The surface this antibody covers is a pair of helices and the short loop between them, with a neighboring strand at one edge. It belongs to a bacterial toxin of the RelE/ParE family, part of a type II toxin-antitoxin system, and it mixes exposed hydrophobic side chains with polar and charged ones.

Here is the target: MSYRIEWLRSAVRELNALPVPVAMRIGEAVGRLAEKPRPSGCKKLTGHKDLWRIRIGNYRVIYFIGDAIKLVRIEKVSDRKDAYR

And here is the starting antibody Fv: VH: QVQLVQSGAEVKKPGASVKVSCKASGYDFDTNIISWVRQAPGQGIEWMGWIILESGTTNYAQKVQGRVTMTTDRSTSTAYMDLRSLRSDDTAVYYCARRPNIYYYSSDELLGLNVWGQGTTVTVSS VL: DVVMTQSPLSLPVTLGQPASISCRSSQSLADSDGNNFLNWFQQRPGQSPRRLIYKASNRASGVPDRFSGSGSGTDFTLKISRVEAEDVGFYYCMQYLQYPYTFGGGTKVEIK

A model of the two together, with the target as the first chain:
């Protein structure tokens, strides 16, 4: 009944460029999406088909939810400041 | 199981360059991040930066910024550290050290430079 | 940069007796969850560093239980409960909370 978590290769690289404590916290938050893909504080992205966003500290994770196939796919990990550039 | 094997000792003159290699074996080269550190006599240990082996993305410590280039060769599973414009205070043992890529539920024990190469002594003397 | 200060610089010990090494950071190494991002390394003569302790208090796999780490925030301690001959060498703390990673100056443990 839980969702399968997949990572785009680019999202894995973005995660691993971060400081270890932050990367670990993000990995843990992503893991919780398997049981609850729309946790408190998530936001559906306007203008994007089935893309969602969660925030962990100064970072955001953008992910796809495919309910029919029970899939969460992590598509981007970025610093929130990079969103204003 | 996982091993990092470095190139041999080097003796250089001031102003020259040195390129140290670090060959990974025992698991997928692309799933590792290699840090380079050095240990000068009496100066302790200094982190120089890291490279993500899959993409070649780097992060250099400011002290060596502009003088260091880190690269990879996927066909030989080898990371390289090239230090230019050598000075006598660059005399040190240079180590590569790795951590695996973080995935969700990654073991935190493996993080923070858990596997080290044997070291490469670089001597810079006039 | 986070400055790491170790003491003592040299620690002569008698075999079978305890040893204690201090590490202090210029800022807290704790994240918002209270985890402390500090490693302890052992470097035996002629060898590369070997990690003993991660996250301040967790013993790495294969490390004897005579090694323990404690402390939080800015003050950390490595203890060897009963020093053995193989424990001779240098010990370093390292913070990995943020880049650049920084190390303490090292403590030489030797048998007197």
């Amino acid at each position: 009944m839980s969702y399968r978590i997949e990572w785009l290769r680019s999202a894995v690289r973005e995660l691993n460029a971060l400081p270890v404590p932050v990367a670990m916290r993000i990995g843990e938050a992503v893991g919780r999406l398997a049981e609850k893909p729309r946790p408190s504080g998530c936001k559906k992205l306007t203008g994007h088909k089935d893309l969602w966003r969660i925030r962990i500290g100064n970072y955001r994770v953008i992910y796809f939810i495919g309910d029919a196939i029970k899939l969460v796919r992590i598509e981007k990990v970025s610093d929130r400041k990079d969103a204003y550039r | 199981q996982v091993q990092l094997v470095q190139s041999g000792a080097e003796v250089k003159k001031p102003g020259a360059s040195v390129k140290v290699s670090c060959k990974a074996s025992g698991y997928d080269f692309d799933t590792n991040i290699i840090s380079w550190v050095r240990q000068a006599p009496g100066q302790g240990i200094e982190w120089m930066g890291w490279i993500i082996l899959e993409s070649g993305t780097t992060n250099y410590a400011q002290k060596v910024q502009g003088r260091v280039t880190m690269t990879t060769d996927r066909s030989t599973s080898t990371a390289y550290m090239d230090l230019r414009s050598l000075r006598s205070d660059d005399t040190a043992v240079y180590y590569c050290a790795r951590r695996p890529n973080i995935y969700y539920y990654s073991s935190d024990e493996l993080l923070g430079l858990n596997v080290w190469g044997q070291g490469t002594t670089v001597t810079v003397s006039s | 940069d986070v400055v790491m200060t170790q003491s003592p610089l040299s620690l002569p010990v008698t075999l079978g007796q305890p040893a204690s090494i201090s590490c202090r950071s210029s800022q807290s190494l704790a994240d918002s969850d209270g985890n402390n991002f500090l490693n302890w390394f052992q470097q035996r003569p002629g060898q590369s560093p070997r990690r003993l302790i991660y996250k301040a208090s967790n013993r790495a796999s294969g490390v004897p239980d005579r090694f323990s780490g404690s402390g939080s925030g800015t003050d950390f301690t490595l203890k060897i409960s009963r020093v053995e001959a193989e424990d001779v060498g240098f010990y370093y703390c390292m913070q990995y909370l943020q880049y650049p990673y920084t190390f303490g100056g090292g403590t030489k443990v030797e048998i007197k």

Every complex we discuss is a computer model, and every binding outcome is a prediction drawn from such models, not a measurement. Antibody residues carry HC or LC, for heavy or light chain, and are numbered sequentially along each chain; residues without a prefix are the target's. Each variant is compared with the parent, the best design so far, and only an improvement is carried forward.

We begin with LC F37W, in CDR-L1, where the phenylalanine rests against P21 and M24. With the parent as the baseline, this replacement raises predicted affinity sharply. The tryptophan covers V20 and P21, HC I102 gains contact with V20, and LC D31 loses its salt bridge to R25. The broader ring probably buries this hydrophobic patch more fully. This variant becomes the parent.

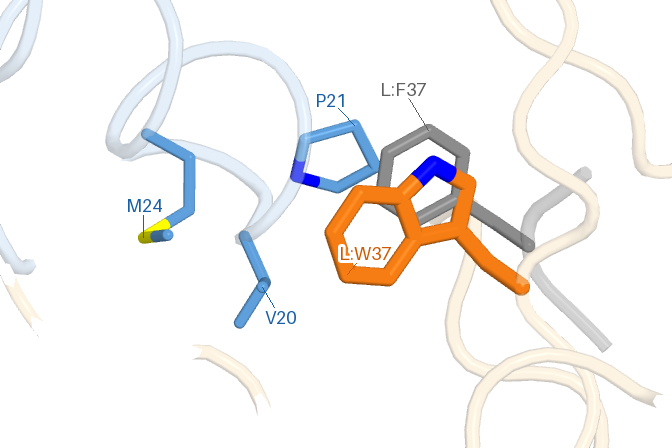
LC F37W beside V20, P21 and M24, with the old side chain gray, the new one orange and the target's residues blue. Only one of the repeated predictions is pictured each time, with dashes for its possible hydrogen bonds; a bond that most other predictions lack is treated as absent in the text.

HC D108L changes a CDR-H3 aspartate that only grazes M24. Swapped into the parent, it severely impairs modeled binding. The leucine does settle against M24, but HC Y104 loses G31. Perhaps the aspartate helps shape the loop, and an added hydrophobic contact cannot make up for that.

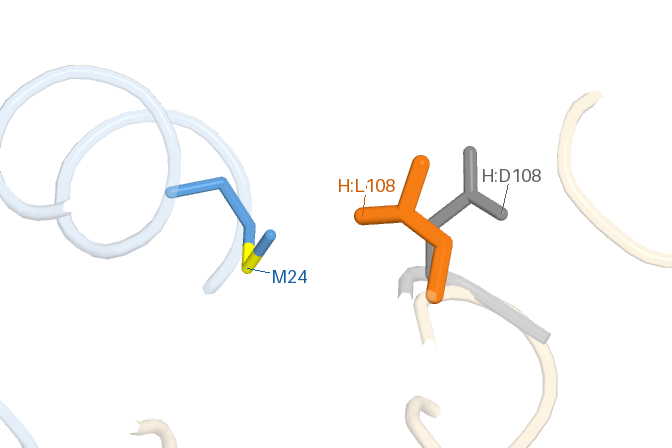
HC D108L shown with the target's M24.

Now consider HC I102T. This CDR-H3 isoleucine nestles among L15, V20, A23 and M24, while its backbone hydrogen-bonds to N16. With threonine here, the antibody is predicted to bind much more loosely. The modeled complex is too uncertain to read contacts from, though a smaller, polar side chain would plausibly suit these hydrophobic surroundings poorly.

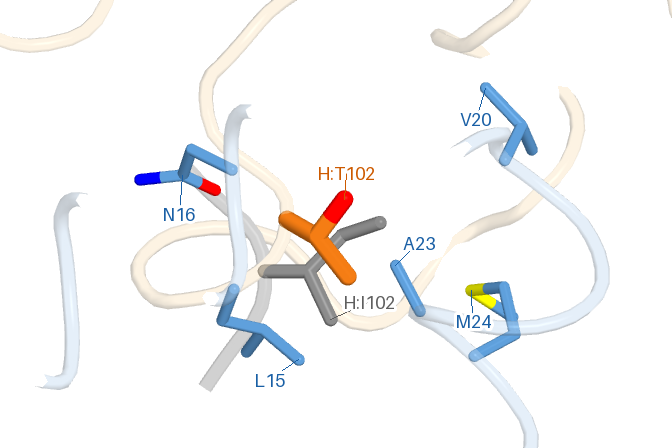
HC I102T among L15, N16, V20, A23 and M24.

HC I102L puts an isomer into that same hydrophobic site. In the modeled complex, this is a strongly affinity-reducing change. Leucine keeps the backbone bond to N16 and touches A23 and M24, but loses L15 and V20. Taken with threonine, this suggests that the site needs both isoleucine's shape and its hydrophobicity.

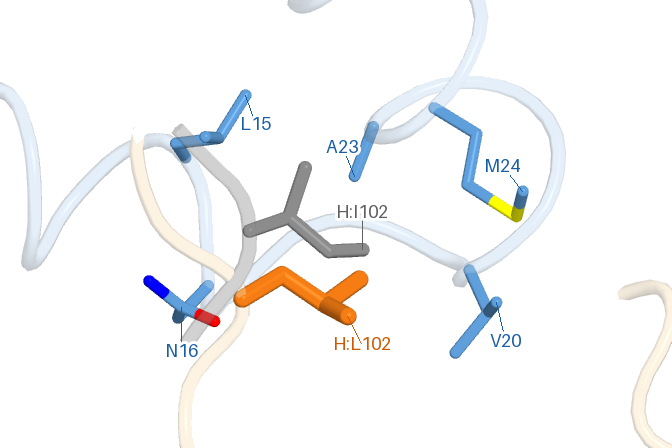
HC I102L with L15, N16, V20, A23 and M24 around it.

Next door is HC Y103N, replacing a tyrosine that lies against W7 and V12. If we make this replacement, the antibody is expected to bind about equally well. Asparagine keeps no lasting hold on the target, so the ring's contacts apparently contribute little.

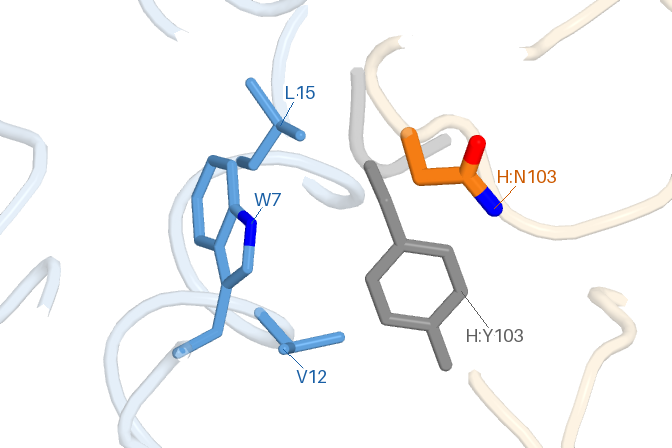
HC Y103N near W7, V12 and L15.

Over in CDR-L3, LC Y99S replaces a tyrosine that skims N16, A17, L18 and P19. This variant is predicted to associate with the target less readily than the parent. Serine makes no consistent contact, which suggests that even light coverage of the target's loop is useful.

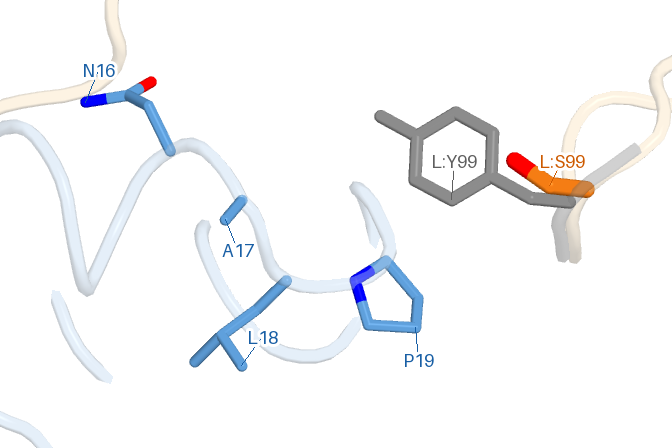
LC Y99S alongside N16, A17, L18 and P19.

LC Y96M alters another CDR-L3 tyrosine, this one in slight contact with V20 and P21. Against the parent, it lowers computed affinity. Methionine actually meets V20 more fully, so the contacts do not explain the loss; the ring may help support the neighboring loops.

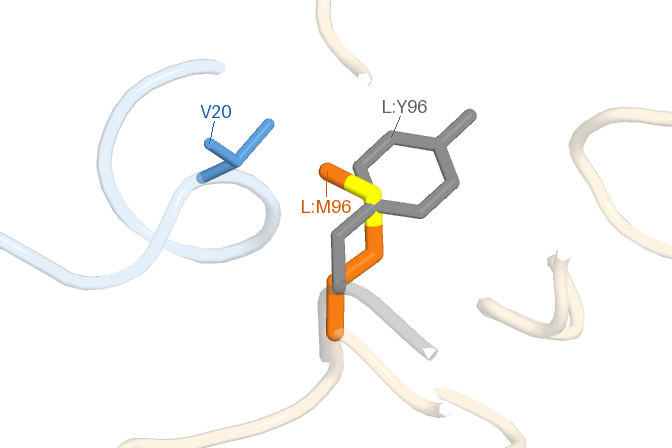
LC Y96M shown with V20.

With HC Y103T we return to the tyrosine over W7 and V12. Introduced into the parent, the change leaves predicted binding essentially unaltered. Threonine merely brushes G27. As with asparagine, giving up the ring seems to cost little.

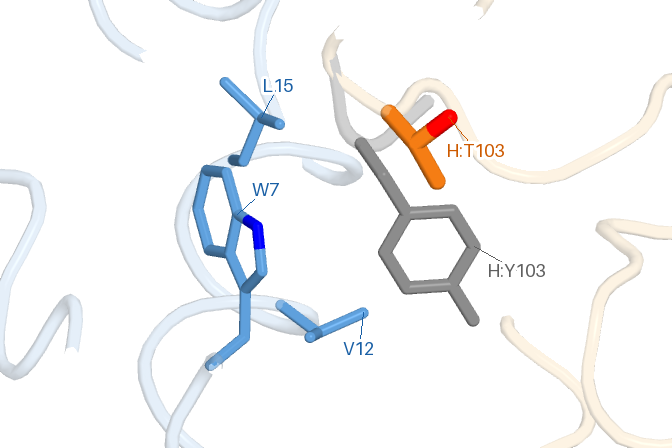
HC Y103T in the vicinity of W7, V12 and L15.

HC I52N takes us to CDR-H2, where the isoleucine lies across R13, N16 and A17. With asparagine in place, the antibody is modeled to bind much as before. Only a faint contact with N16 remains, so isoleucine's fit here probably adds little.

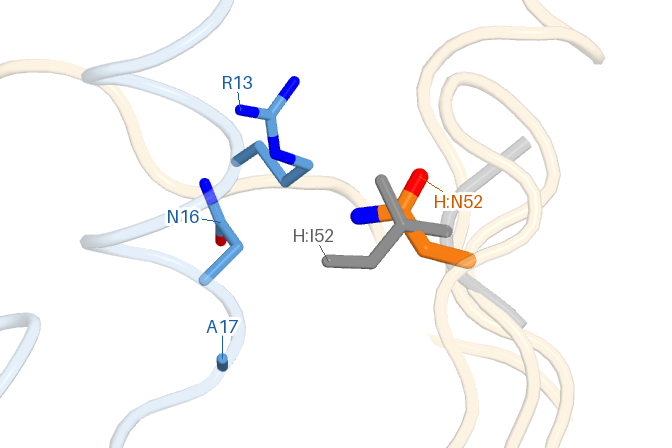
HC I52N facing R13, N16 and A17.

HC I102L/Y103Q/Y104D changes a run of CDR-H3: the isoleucine in its hydrophobic site, the tyrosine on W7 and V12, and the tyrosine on I5 and G31. For the complex, this is predicted to be a heavily affinity-reducing combination. HC L102 retains L15, A23 and the N16 bond, HC Q103 touches V12, HC D104 disengages, and LC W37 picks up M24. The leucine was costly alone and could suffice as an explanation, so we cannot judge the other replacements.

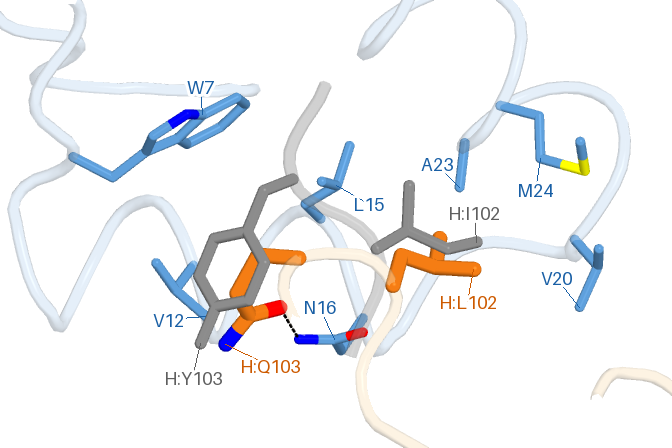
HC I102L and HC Y103Q with W7, V12, L15, N16, V20, A23 and M24.

Now take HC R99Y/Y105G with LC S32I. The arginine hydrogen-bonds to N16's side chain and backbone and touches V20, the tyrosine rests on G31, and the serine hydrogen-bonds to R25. If these replacements are made, the antibody is expected to bind far worse. HC Y99 keeps only V20, HC G105 loses contact, LC I32 just grazes R25, and HC Y103 leaves V12. LC Y99 does gain L18, and LC Y101 bonds to V20's backbone. The lost hydrogen bonds are plausible causes, but no single replacement can be blamed.

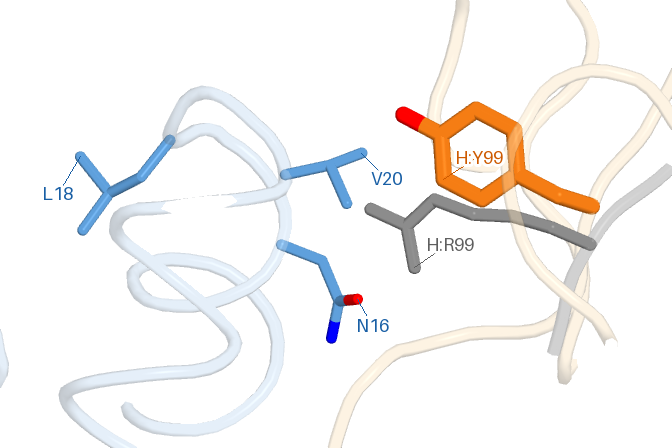
HC R99Y beside N16, L18 and V20.

HC P100G/N101F with LC W37F changes a proline grazing N16, an asparagine lying against N16, and the tryptophan over V20 and P21. The variant is predicted to associate far less readily than the parent. HC G100 still grazes N16, HC F101 meets V12 and N16, LC F37 touches V20, P21 and M24, and HC I102 loses V20. Undoing the tryptophan likely contributes, and glycine may also loosen CDR-H3.

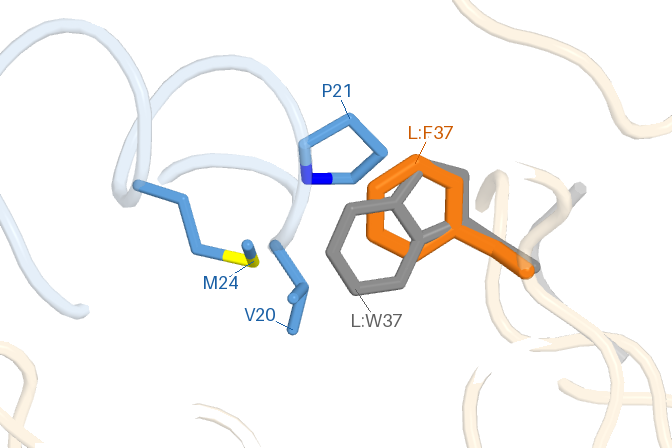
LC W37F against V20, P21 and M24.

HC I102L/Y103F/S106V replaces the enclosed isoleucine, the tyrosine on W7 and V12, and a serine at the edge of M24. Relative to the parent, computed affinity falls steeply. HC F103 preserves the tyrosine's contacts, but HC L102 keeps only its backbone bond, HC V106 is out of touch, and HC Y104 loses I5 and G31. The leucine is again the natural suspect, though its companions may add to the loss.

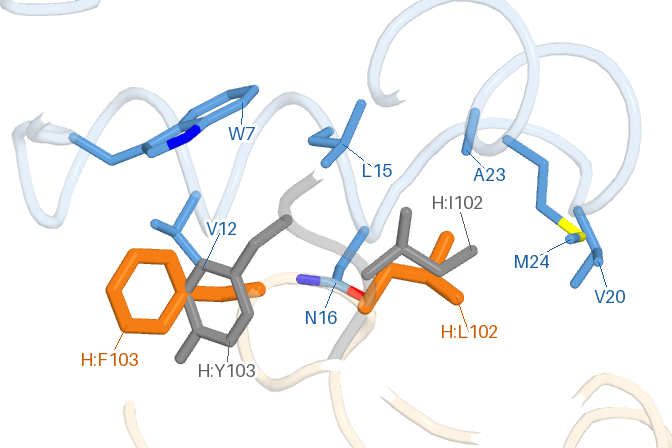
HC I102L and HC Y103F amid W7, V12, L15, N16, V20, A23 and M24.

HC Y105I replaces just the CDR-H3 tyrosine resting on G31. Placed in the parent, it impairs predicted binding. The isoleucine only brushes M24, while HC I102 loses V20 and HC Y104 loses I5 and G31. A flat ring can lie close against a helix at a glycine, and this one may thereby steady its neighbors.

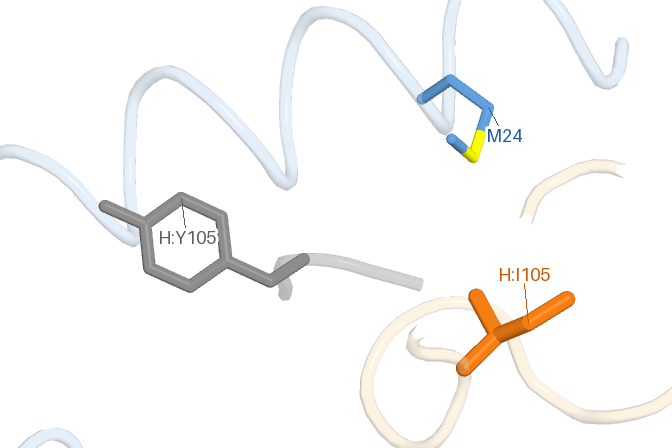
HC Y105I near M24, with the old binder superimposed on the new pose.

HC Y103M/Y104F with LC Y96I replaces the tyrosines that touch W7 and V12, I5 and G31, and, lightly, V20 and P21. With these in place, the antibody is modeled to bind more loosely. HC M103 retains its partners and LC I96 meets V20, but HC F104 disengages. HC N101 gains a hydrogen bond to N16 as HC R99 loses one, HC I102 leaves V20, and LC W37 and LC Y99 gain M24 and L18, respectively. Losing either HC Y104 or LC Y96 could account for the decline.

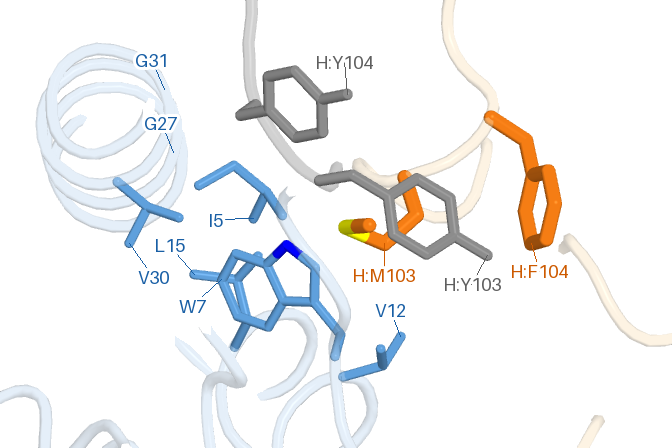
HC Y103M and HC Y104F with I5, W7, V12, L15, G27, V30 and G31.

LC Y99L revisits the tyrosine skimming the stretch from N16 to P19. In the modeled complex, it is a strongly affinity-reducing replacement. Leucine finds no stable contact, and HC I102 loses V20. Since serine also fell short, the tyrosine's reach and flat shape probably matter more than hydrophobicity alone.

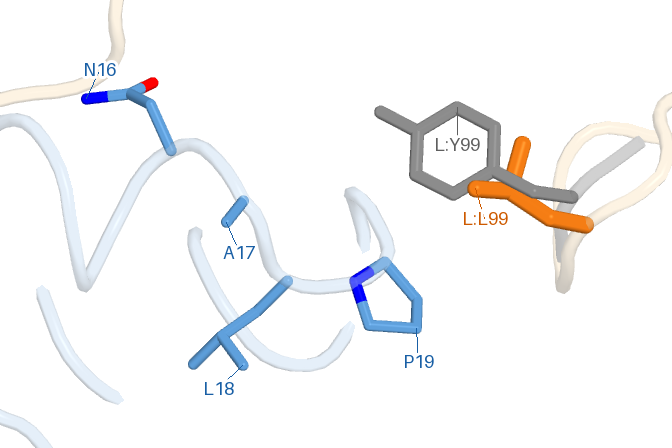
LC Y99L next to N16, A17, L18 and P19.

HC I52M returns to the isoleucine across R13, N16 and A17. If we make it, the antibody is expected to bind better. Methionine touches the same residues, so the contacts alone do not explain the gain. Its longer, flexible chain may follow the helix more closely than isoleucine or asparagine can. This variant becomes the parent.

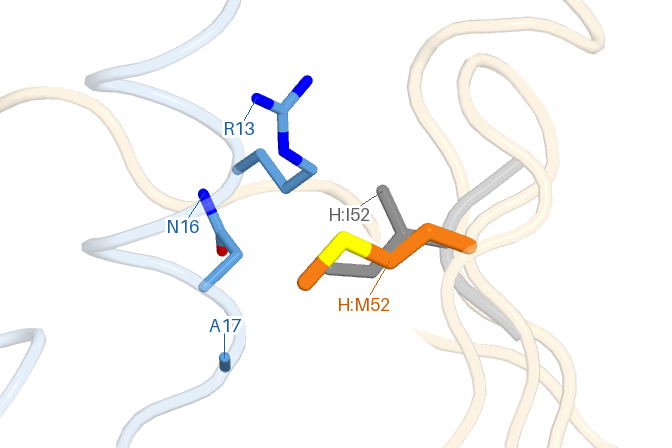
HC I52M across R13, N16 and A17.

HC T31D/E54D/S106T changes a CDR-H1 threonine with no regular target contact, a CDR-H2 glutamate now salt-bridged to R9, and the serine grazing M24. This variant is predicted to associate more readily than the parent. The contacts hardly move: HC D31 stays clear, HC D54 pairs with R9, and HC T106 grazes M24. Extra negative charge may complement this arginine-rich target, but we cannot credit any one replacement. All are kept.

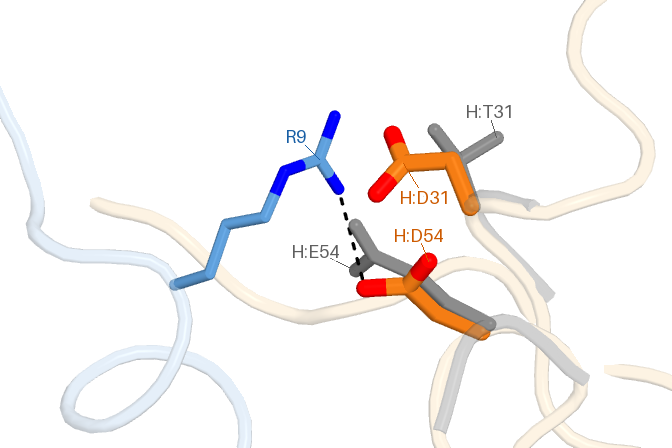
HC E54D and HC T31D shown with R9.

That leaves our best design, carrying LC F37W and HC T31D/I52M/E54D/S106T. Its interface is modeled with confidence, and it is predicted to bind far better than the starting antibody.

Here is its sequence: VH: QVQLVQSGAEVKKPGASVKVSCKASGYDFDDNIISWVRQAPGQGIEWMGWIMLDSGTTNYAQKVQGRVTMTTDRSTSTAYMDLRSLRSDDTAVYYCARRPNIYYYTSDELLGLNVWGQGTTVTVSS VL: DVVMTQSPLSLPVTLGQPASISCRSSQSLADSDGNNWLNWFQQRPGQSPRRLIYKASNRASGVPDRFSGSGSGTDFTLKISRVEAEDVGFYYCMQYLQYPYTFGGGTKVEIK

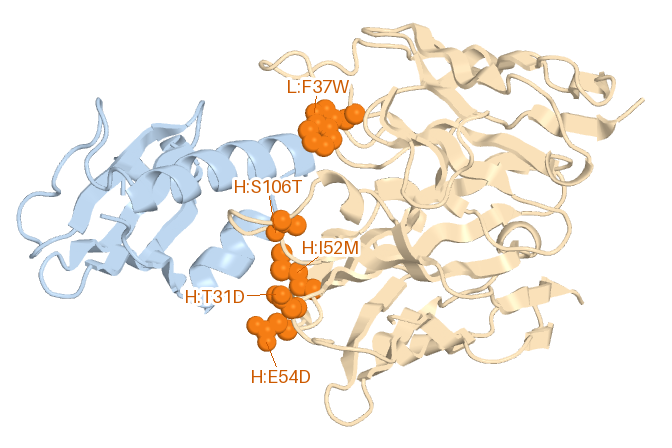
The whole final complex, with the target pale blue, the binder pale orange and the side chains that differ from the start as orange spheres.

So what does this target want? The predictions favor close hydrophobic coverage of the patch around V20, P21, A23 and M24, with isoleucine at HC 102 and tryptophan at LC 37. They favor tyrosines at LC 96, LC 99 and HC 105, even where the contact looks light, and methionine at HC 52 against the first helix. The best design also keeps HC R99 bonded to N16, HC Y104 on I5 and G31, LC S32 bonded to R25 and an acid at HC 54 facing R9, although none of these was tested alone. HC 103, by contrast, accepts small polar side chains.

The predictions argue against leucine or threonine at HC 102, against trading the tyrosines at LC 96, LC 99 or HC 105 for the nonaromatic residues tried, and against turning HC D108 into leucine. On this surface, a new hydrophobic contact seems worthwhile only if the surrounding fit survives.